# Shaping a helical minibinder against VapC

An arginine on the bacterial ribonuclease VapC offers a binder two kinds of chemistry at once: a charged tip to pair with and a hydrocarbon stem to lean on. Beside it lies a mostly helical surface rich in leucines, where a 66-residue minibinder docks with two helices.

The target sequence: MTHLADTSVLTRLGVAPVRAAVRELLTAGMLGRCAVTDLELGFSARNAAEWDHLMKSVRLIPPVEIKSEDFSRALGVQRALAEQGLRGRKVPALLIAAVAERHGAVLLHYDPDFELTAAMTGQPHEWVVPRGSIDQPQAAAGRGGHGRNDLVAGEPATRS

The starting binder: PPSRGERDRRRRAKLKATREQLAHIEALRDLMEASGAHKGTRRDNLLYAFILFLIIMAREIIAALA

The structures and binding effects here come from a prediction model, so treat them as plausible estimates rather than measurements. Each trial makes one change to the best design so far, initially the starting binder.

1. What happens with lysine in place of Phe53? This ring on the binder's second helix rests against the target's Leu13, Arg19, Val22 and Arg23. The change is predicted to be very harmful. The model finds no reliable placement for the binder, probably because a positive charge suits neither the nonpolar residues nor the arginines.

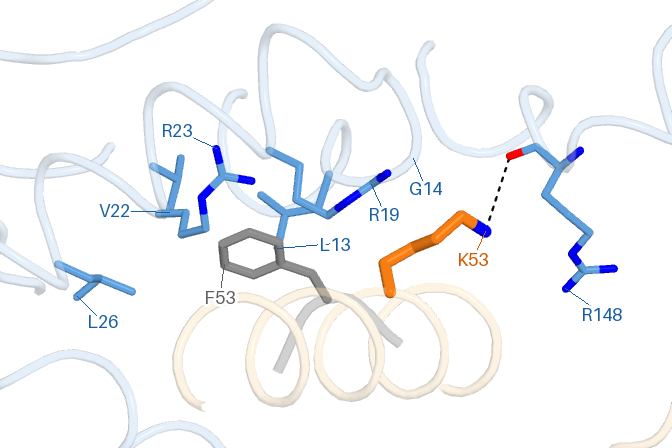
Lysine (orange) in place of the binder's Phe53 (gray), with target residues in blue, including Leu13, Arg19, Val22 and Arg23. The close-ups each come from a single predicted structure, whose polar contacts are dashed; the description keeps to bonds found in a majority of the models.

2. How about glutamine in place of Phe53, at the same target patch? The design is far less likely to bind, by the model. Glutamine touches the target's Leu13 and Gly14 and hydrogen-bonds to its Arg19, but the binder shifts and loses a hydrogen bond to target His53. Since a neutral replacement also suffers, the broad nonpolar ring itself seems to matter.

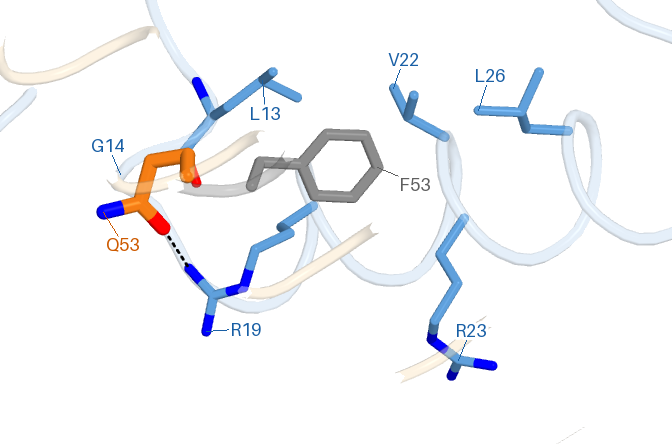
Glutamine in place of Phe53, with the target's Leu13, Gly14 and Arg19.

3. What does leucine do in place of Arg43? The arginine, on the second helix, lies against the target's Phe43 and Ser44. This change is predicted to be harmless, with no gain, and is not kept. Leucine meets target Phe43 and Leu151, suggesting that nonpolar contact serves here without a charge.

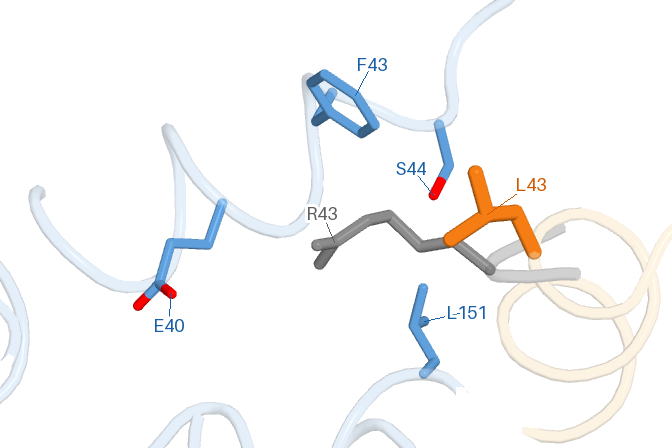
Leucine in place of Arg43, with the target's Phe43, Ser44 and Leu151.

4. Can valine serve in place of Met57? The methionine reaches from the second helix to the target's Arg23 and Leu26. By the model, binding becomes much less likely. Valine keeps those neighbors and adds target Leu60, while the binder's His24 loses its hydrogen bond to target His53. The local contacts hardly explain the drop, though a short, branched side chain may fit the helix poorly.

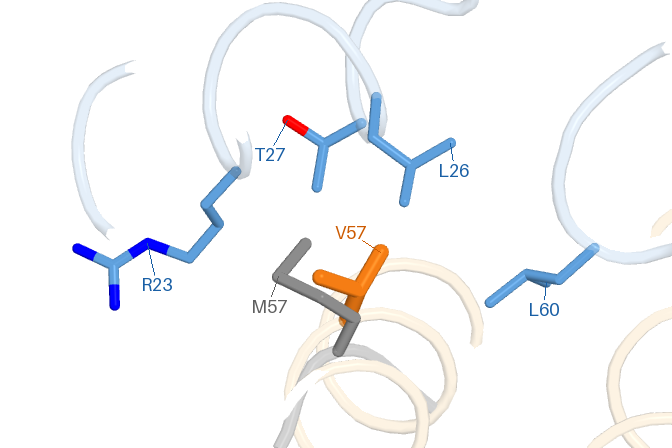
Valine in place of Met57, with the target's Arg23, Leu26 and Leu60.

5. What follows from serine in place of Ile25? This first-helix isoleucine sits against the target's Ser57. The prediction is that the change is very harmful, and no dependable arrangement of the complex emerges. Serine's polar hydroxyl may be awkward in a covered spot, and serine is also a weak helix former.

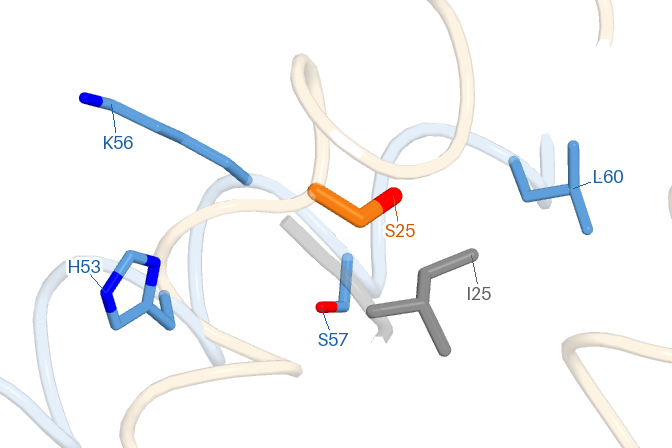
Serine in place of Ile25, laid onto the earlier design's pose, with the target's His53, Lys56, Ser57 and Leu60.

6. How does proline fare in place of Glu60? The glutamate, late in the second helix, forms a salt bridge with the target's Arg23. The variant is far less likely to bind, by the model, which cannot settle on where it sits. Proline removes the charge and tends to break helices, and either could be responsible.

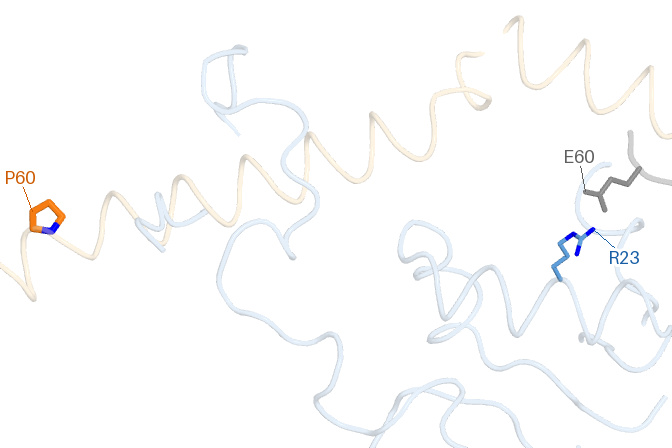
Proline in place of Glu60, laid onto the earlier design's pose, with the target's Arg23.

7. What about glycine in place of the binder's Leu54? This second-helix leucine presses on the target's Ser57 and Leu60. The change is predicted to be severely harmful, leaving the binder's position uncertain. Glycine presumably opens a gap at the interface while making the helix floppier.

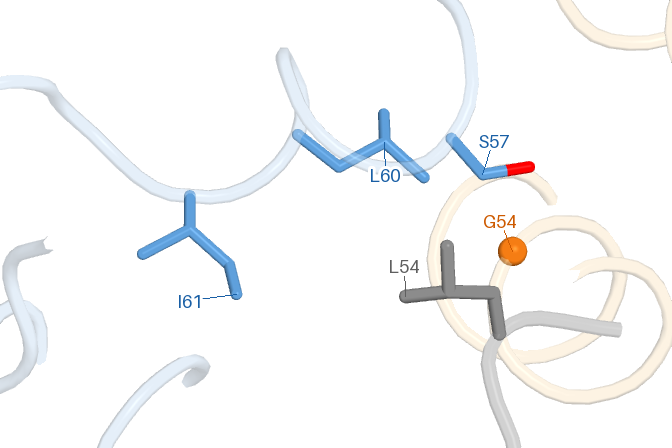
Glycine in place of the binder's Leu54, with the target's Ser57, Leu60 and Ile61.

8. Does lysine work in place of Leu28? From the first helix, the leucine nestles among the target's Glu50, His53 and Leu54. Binding is much less likely, by the model, and no convincing complex forms. Although lysine could pair with the glutamate, burying its charge beside a leucine probably costs more than that returns.

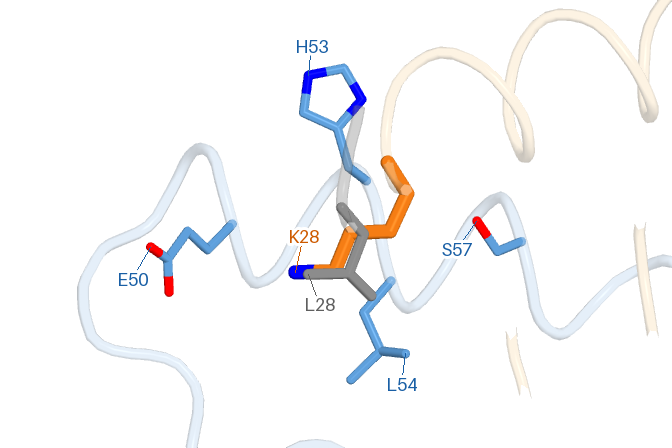
Lysine in place of Leu28, with the target's Glu50, His53 and Leu54.

9. What happens with aspartate in place of Leu46? This second-helix leucine touches the target's Thr11. The change is predicted to be helpful, and Asp46 joins the best design so far. Aspartate touches the same threonine, so the contacts do not explain the gain. A small polar side chain may simply suit this spot better.

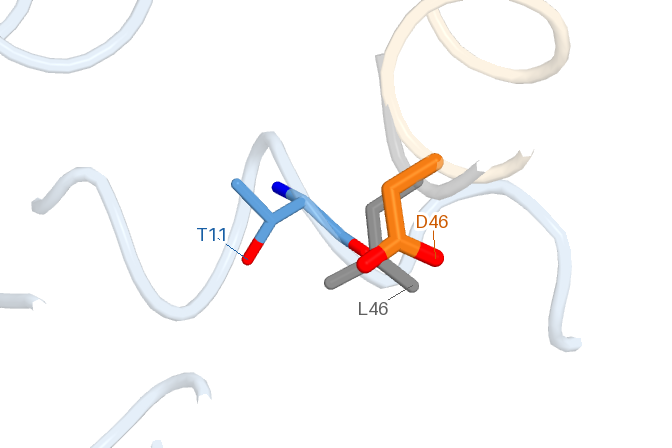
Aspartate in place of Leu46, with the target's Thr11.

10. And asparagine in place of the new Asp46, next to target Thr11? The swap is predicted to be harmless but no better, so aspartate stays. Asparagine keeps the contact and adds a hydrogen bond to the threonine's backbone. Size and polarity, which the two residues share, seem more relevant than negative charge.

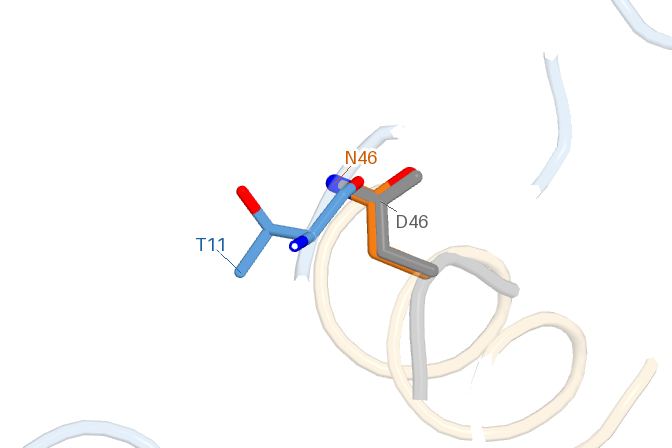
Asparagine in place of Asp46, with the target's Thr11.

11. Can serine serve in place of Leu47? In the best design so far, this second-helix leucine meets the target's Leu54. The model makes the variant less likely to bind. Serine only grazes target Ser44, and the binder's Phe50 loses touch with target Ile61. The leucine probably helps complete a shared nonpolar cluster.

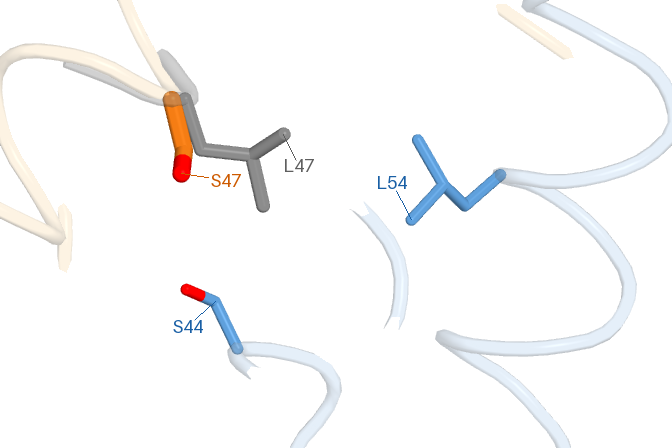
Serine in place of Leu47, with the target's Ser44 and Leu54.

12. What does glutamate do in place of Phe53? The ring's target neighbors include Arg19 and Arg23 as well as Leu13 and Val22. The change is predicted to be very harmful. Glutamate forms a salt bridge with Arg19 and still touches Leu13, but gives up Val22 and Arg23, and the first helix loses hydrogen bonds to the target. Charge pairing apparently cannot replace the ring's coverage.

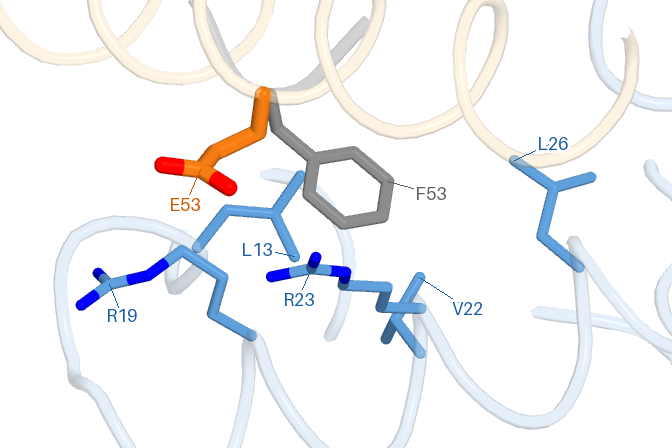
Glutamate in place of Phe53, with the target's Leu13, Arg19, Val22 and Arg23.

13. How does glycine fare in place of Met32? This first-helix methionine only brushes the target's Arg46 and Glu50. Binding becomes less likely, by the model. Glycine remains in faint contact with that arginine, while the binder's Gln21 parts from target Arg59. With so little direct contact at stake, a less stable helix is a plausible cause.

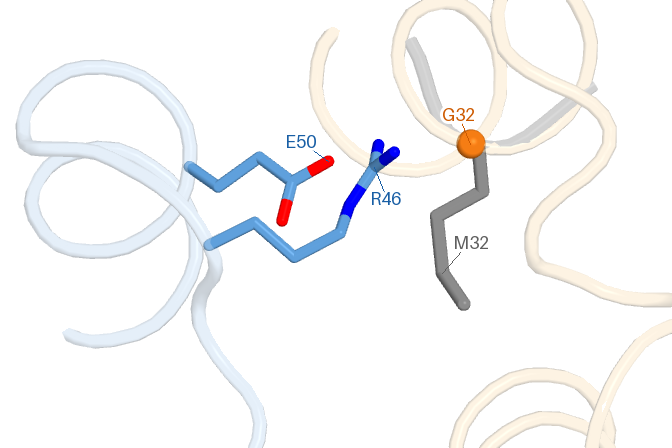
Glycine in place of Met32, with the target's Arg46 and Glu50.

14. What about alanine in place of Ile25? Here the isoleucine lies against the target's Ser57 and hydrogen-bonds to it through the binder's backbone. The design is more likely to bind, by the model, and Ala25 is carried forward. The backbone bond survives without the side-chain contact, and new contacts appear from binder His24, Phe50 and Ile61 to target His53, Leu54 and Leu60, respectively. A smaller residue may let the helices settle closer. Serine is small too, though it was tried before Asp46 arrived, so alanine's nonpolar, helix-favoring character probably also counts.

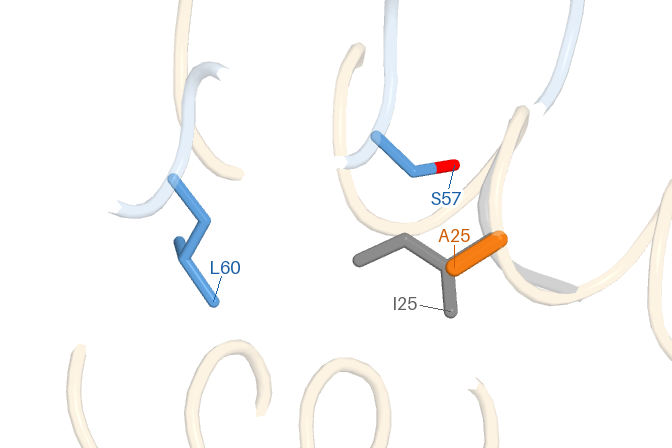
Alanine in place of Ile25, with the target's Ser57 and Leu60.

15. Does histidine work in place of Asp44? The aspartate, early in the second helix, just skims the target's Ser44. The change is predicted to be neutral and is left behind. Histidine hydrogen-bonds to that serine's backbone and leans on target Arg46, but such contacts may merely replace equally good ones with water.

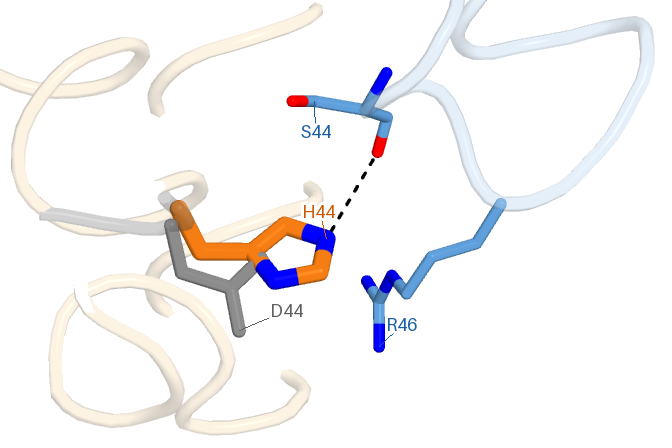
Histidine in place of Asp44, with the target's Ser44 and Arg46.

16. What follows from serine in place of Ile56? This second-helix isoleucine has no lasting contact with the target. The variant is about as likely to bind, by the model, so isoleucine remains. Serine finds no steady partner either, which suggests that the position lies outside the working interface.

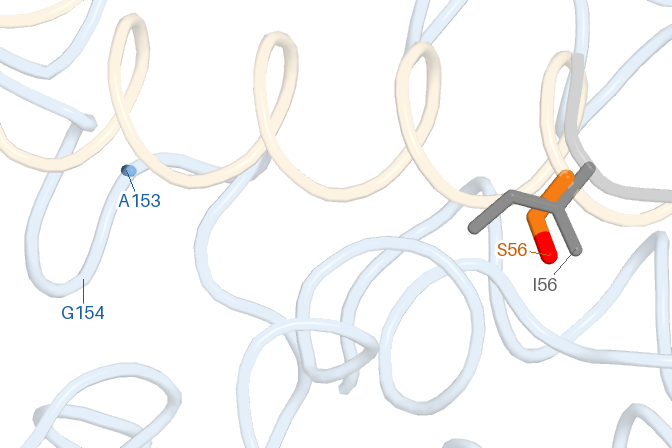
Serine in place of Ile56, with the target's Ala153 and Gly154.

17. Can methionine serve in place of Phe50? This second-helix ring sits among the target's Leu10, Leu13, Leu41, Leu54, Val58 and Ile61. The change is predicted to be harmless, though it brings no advantage and is not kept. Methionine reaches only Leu13 and Leu41, while the binder's Leu54 picks up target Val58. A flexible nonpolar chain, helped by its neighbor, seems to fill the pocket adequately.

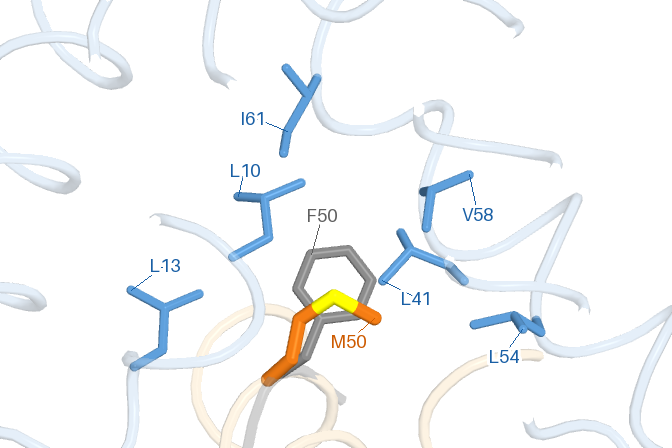
Methionine in place of Phe50, with the target's Leu10, Leu13, Leu41, Leu54, Val58 and Ile61.

18. What does arginine do in place of Ala58? The alanine, on the second helix, rests on the target's Leu60. This change is predicted to be harmful. Arginine touches target Ser57 and Leu60 and hydrogen-bonds to the serine's backbone, yet the binder's Gln21 and Ile61 both lose contact with that leucine. The long side chain probably crowds its neighbors away.

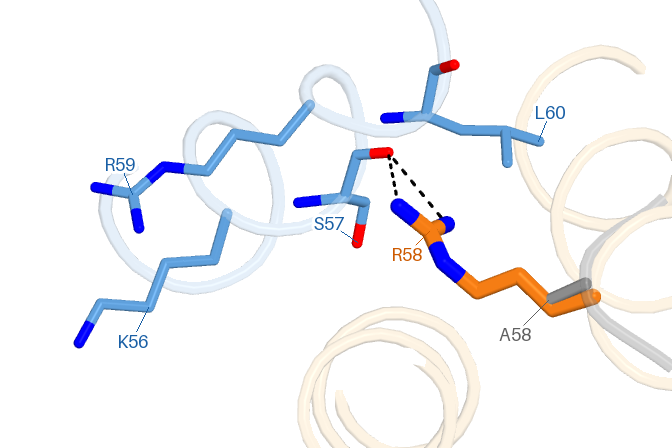
Arginine in place of Ala58, with the target's Ser57 and Leu60.

19. How about glutamine in place of Ile56, which has no steady partner on the target? By the model, binding is neither more nor less likely, and the change is not adopted. Glutamine makes only glancing contact with target Arg23, consistent with a position that contributes little directly.

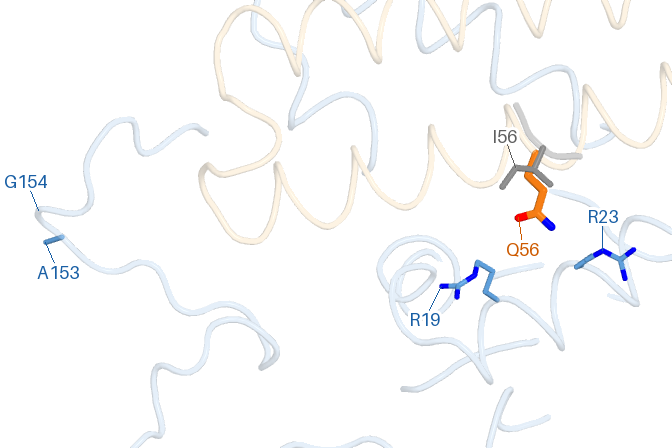
Glutamine in place of Ile56, with the target's Arg19, Arg23, Ala153 and Gly154.

The best design overall comes from trial 14 and carries aspartate in place of Leu46 and alanine in place of Ile25. By the model, it is far more likely to bind than the starting binder, and its interface is predicted with confidence.

Its sequence: PPSRGERDRRRRAKLKATREQLAHAEALRDLMEASGAHKGTRRDNDLYAFILFLIIMAREIIAALA

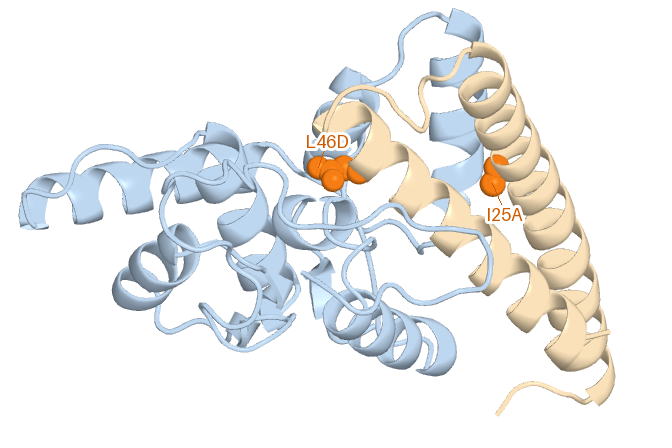
The whole final complex, with the target in pale blue, the binder in pale orange and the changed side chains, Ala25 and Asp46, as orange spheres.

For this VapC surface, the predictions favor a nonpolar face on the binder's second helix. Phe53 covers the patch around target Leu13, Val22 and the neighboring arginines, and none of the polar replacements tried comes close. Position 50 accepts phenylalanine or methionine in its leucine-rich pocket. Binder Leu47 and Leu54 appear to need their bulk, Met57 is preferred to valine, and Ala58 to arginine. Glu60 pairs with target Arg23, although proline alone cannot show what that charge is worth.

On the first helix, the predictions favor leucine at position 28 and a small, nonpolar alanine at position 25, opposite target Ser57. Polarity is welcome at binder position 46, where aspartate or asparagine meets target Thr11, while binder positions 43, 44 and 56 tolerate the changes tried. The predictions argue against glycine or proline within the helices, against charged or polar residues in the nonpolar face, and against giving up close packing for an extra hydrogen bond or salt bridge.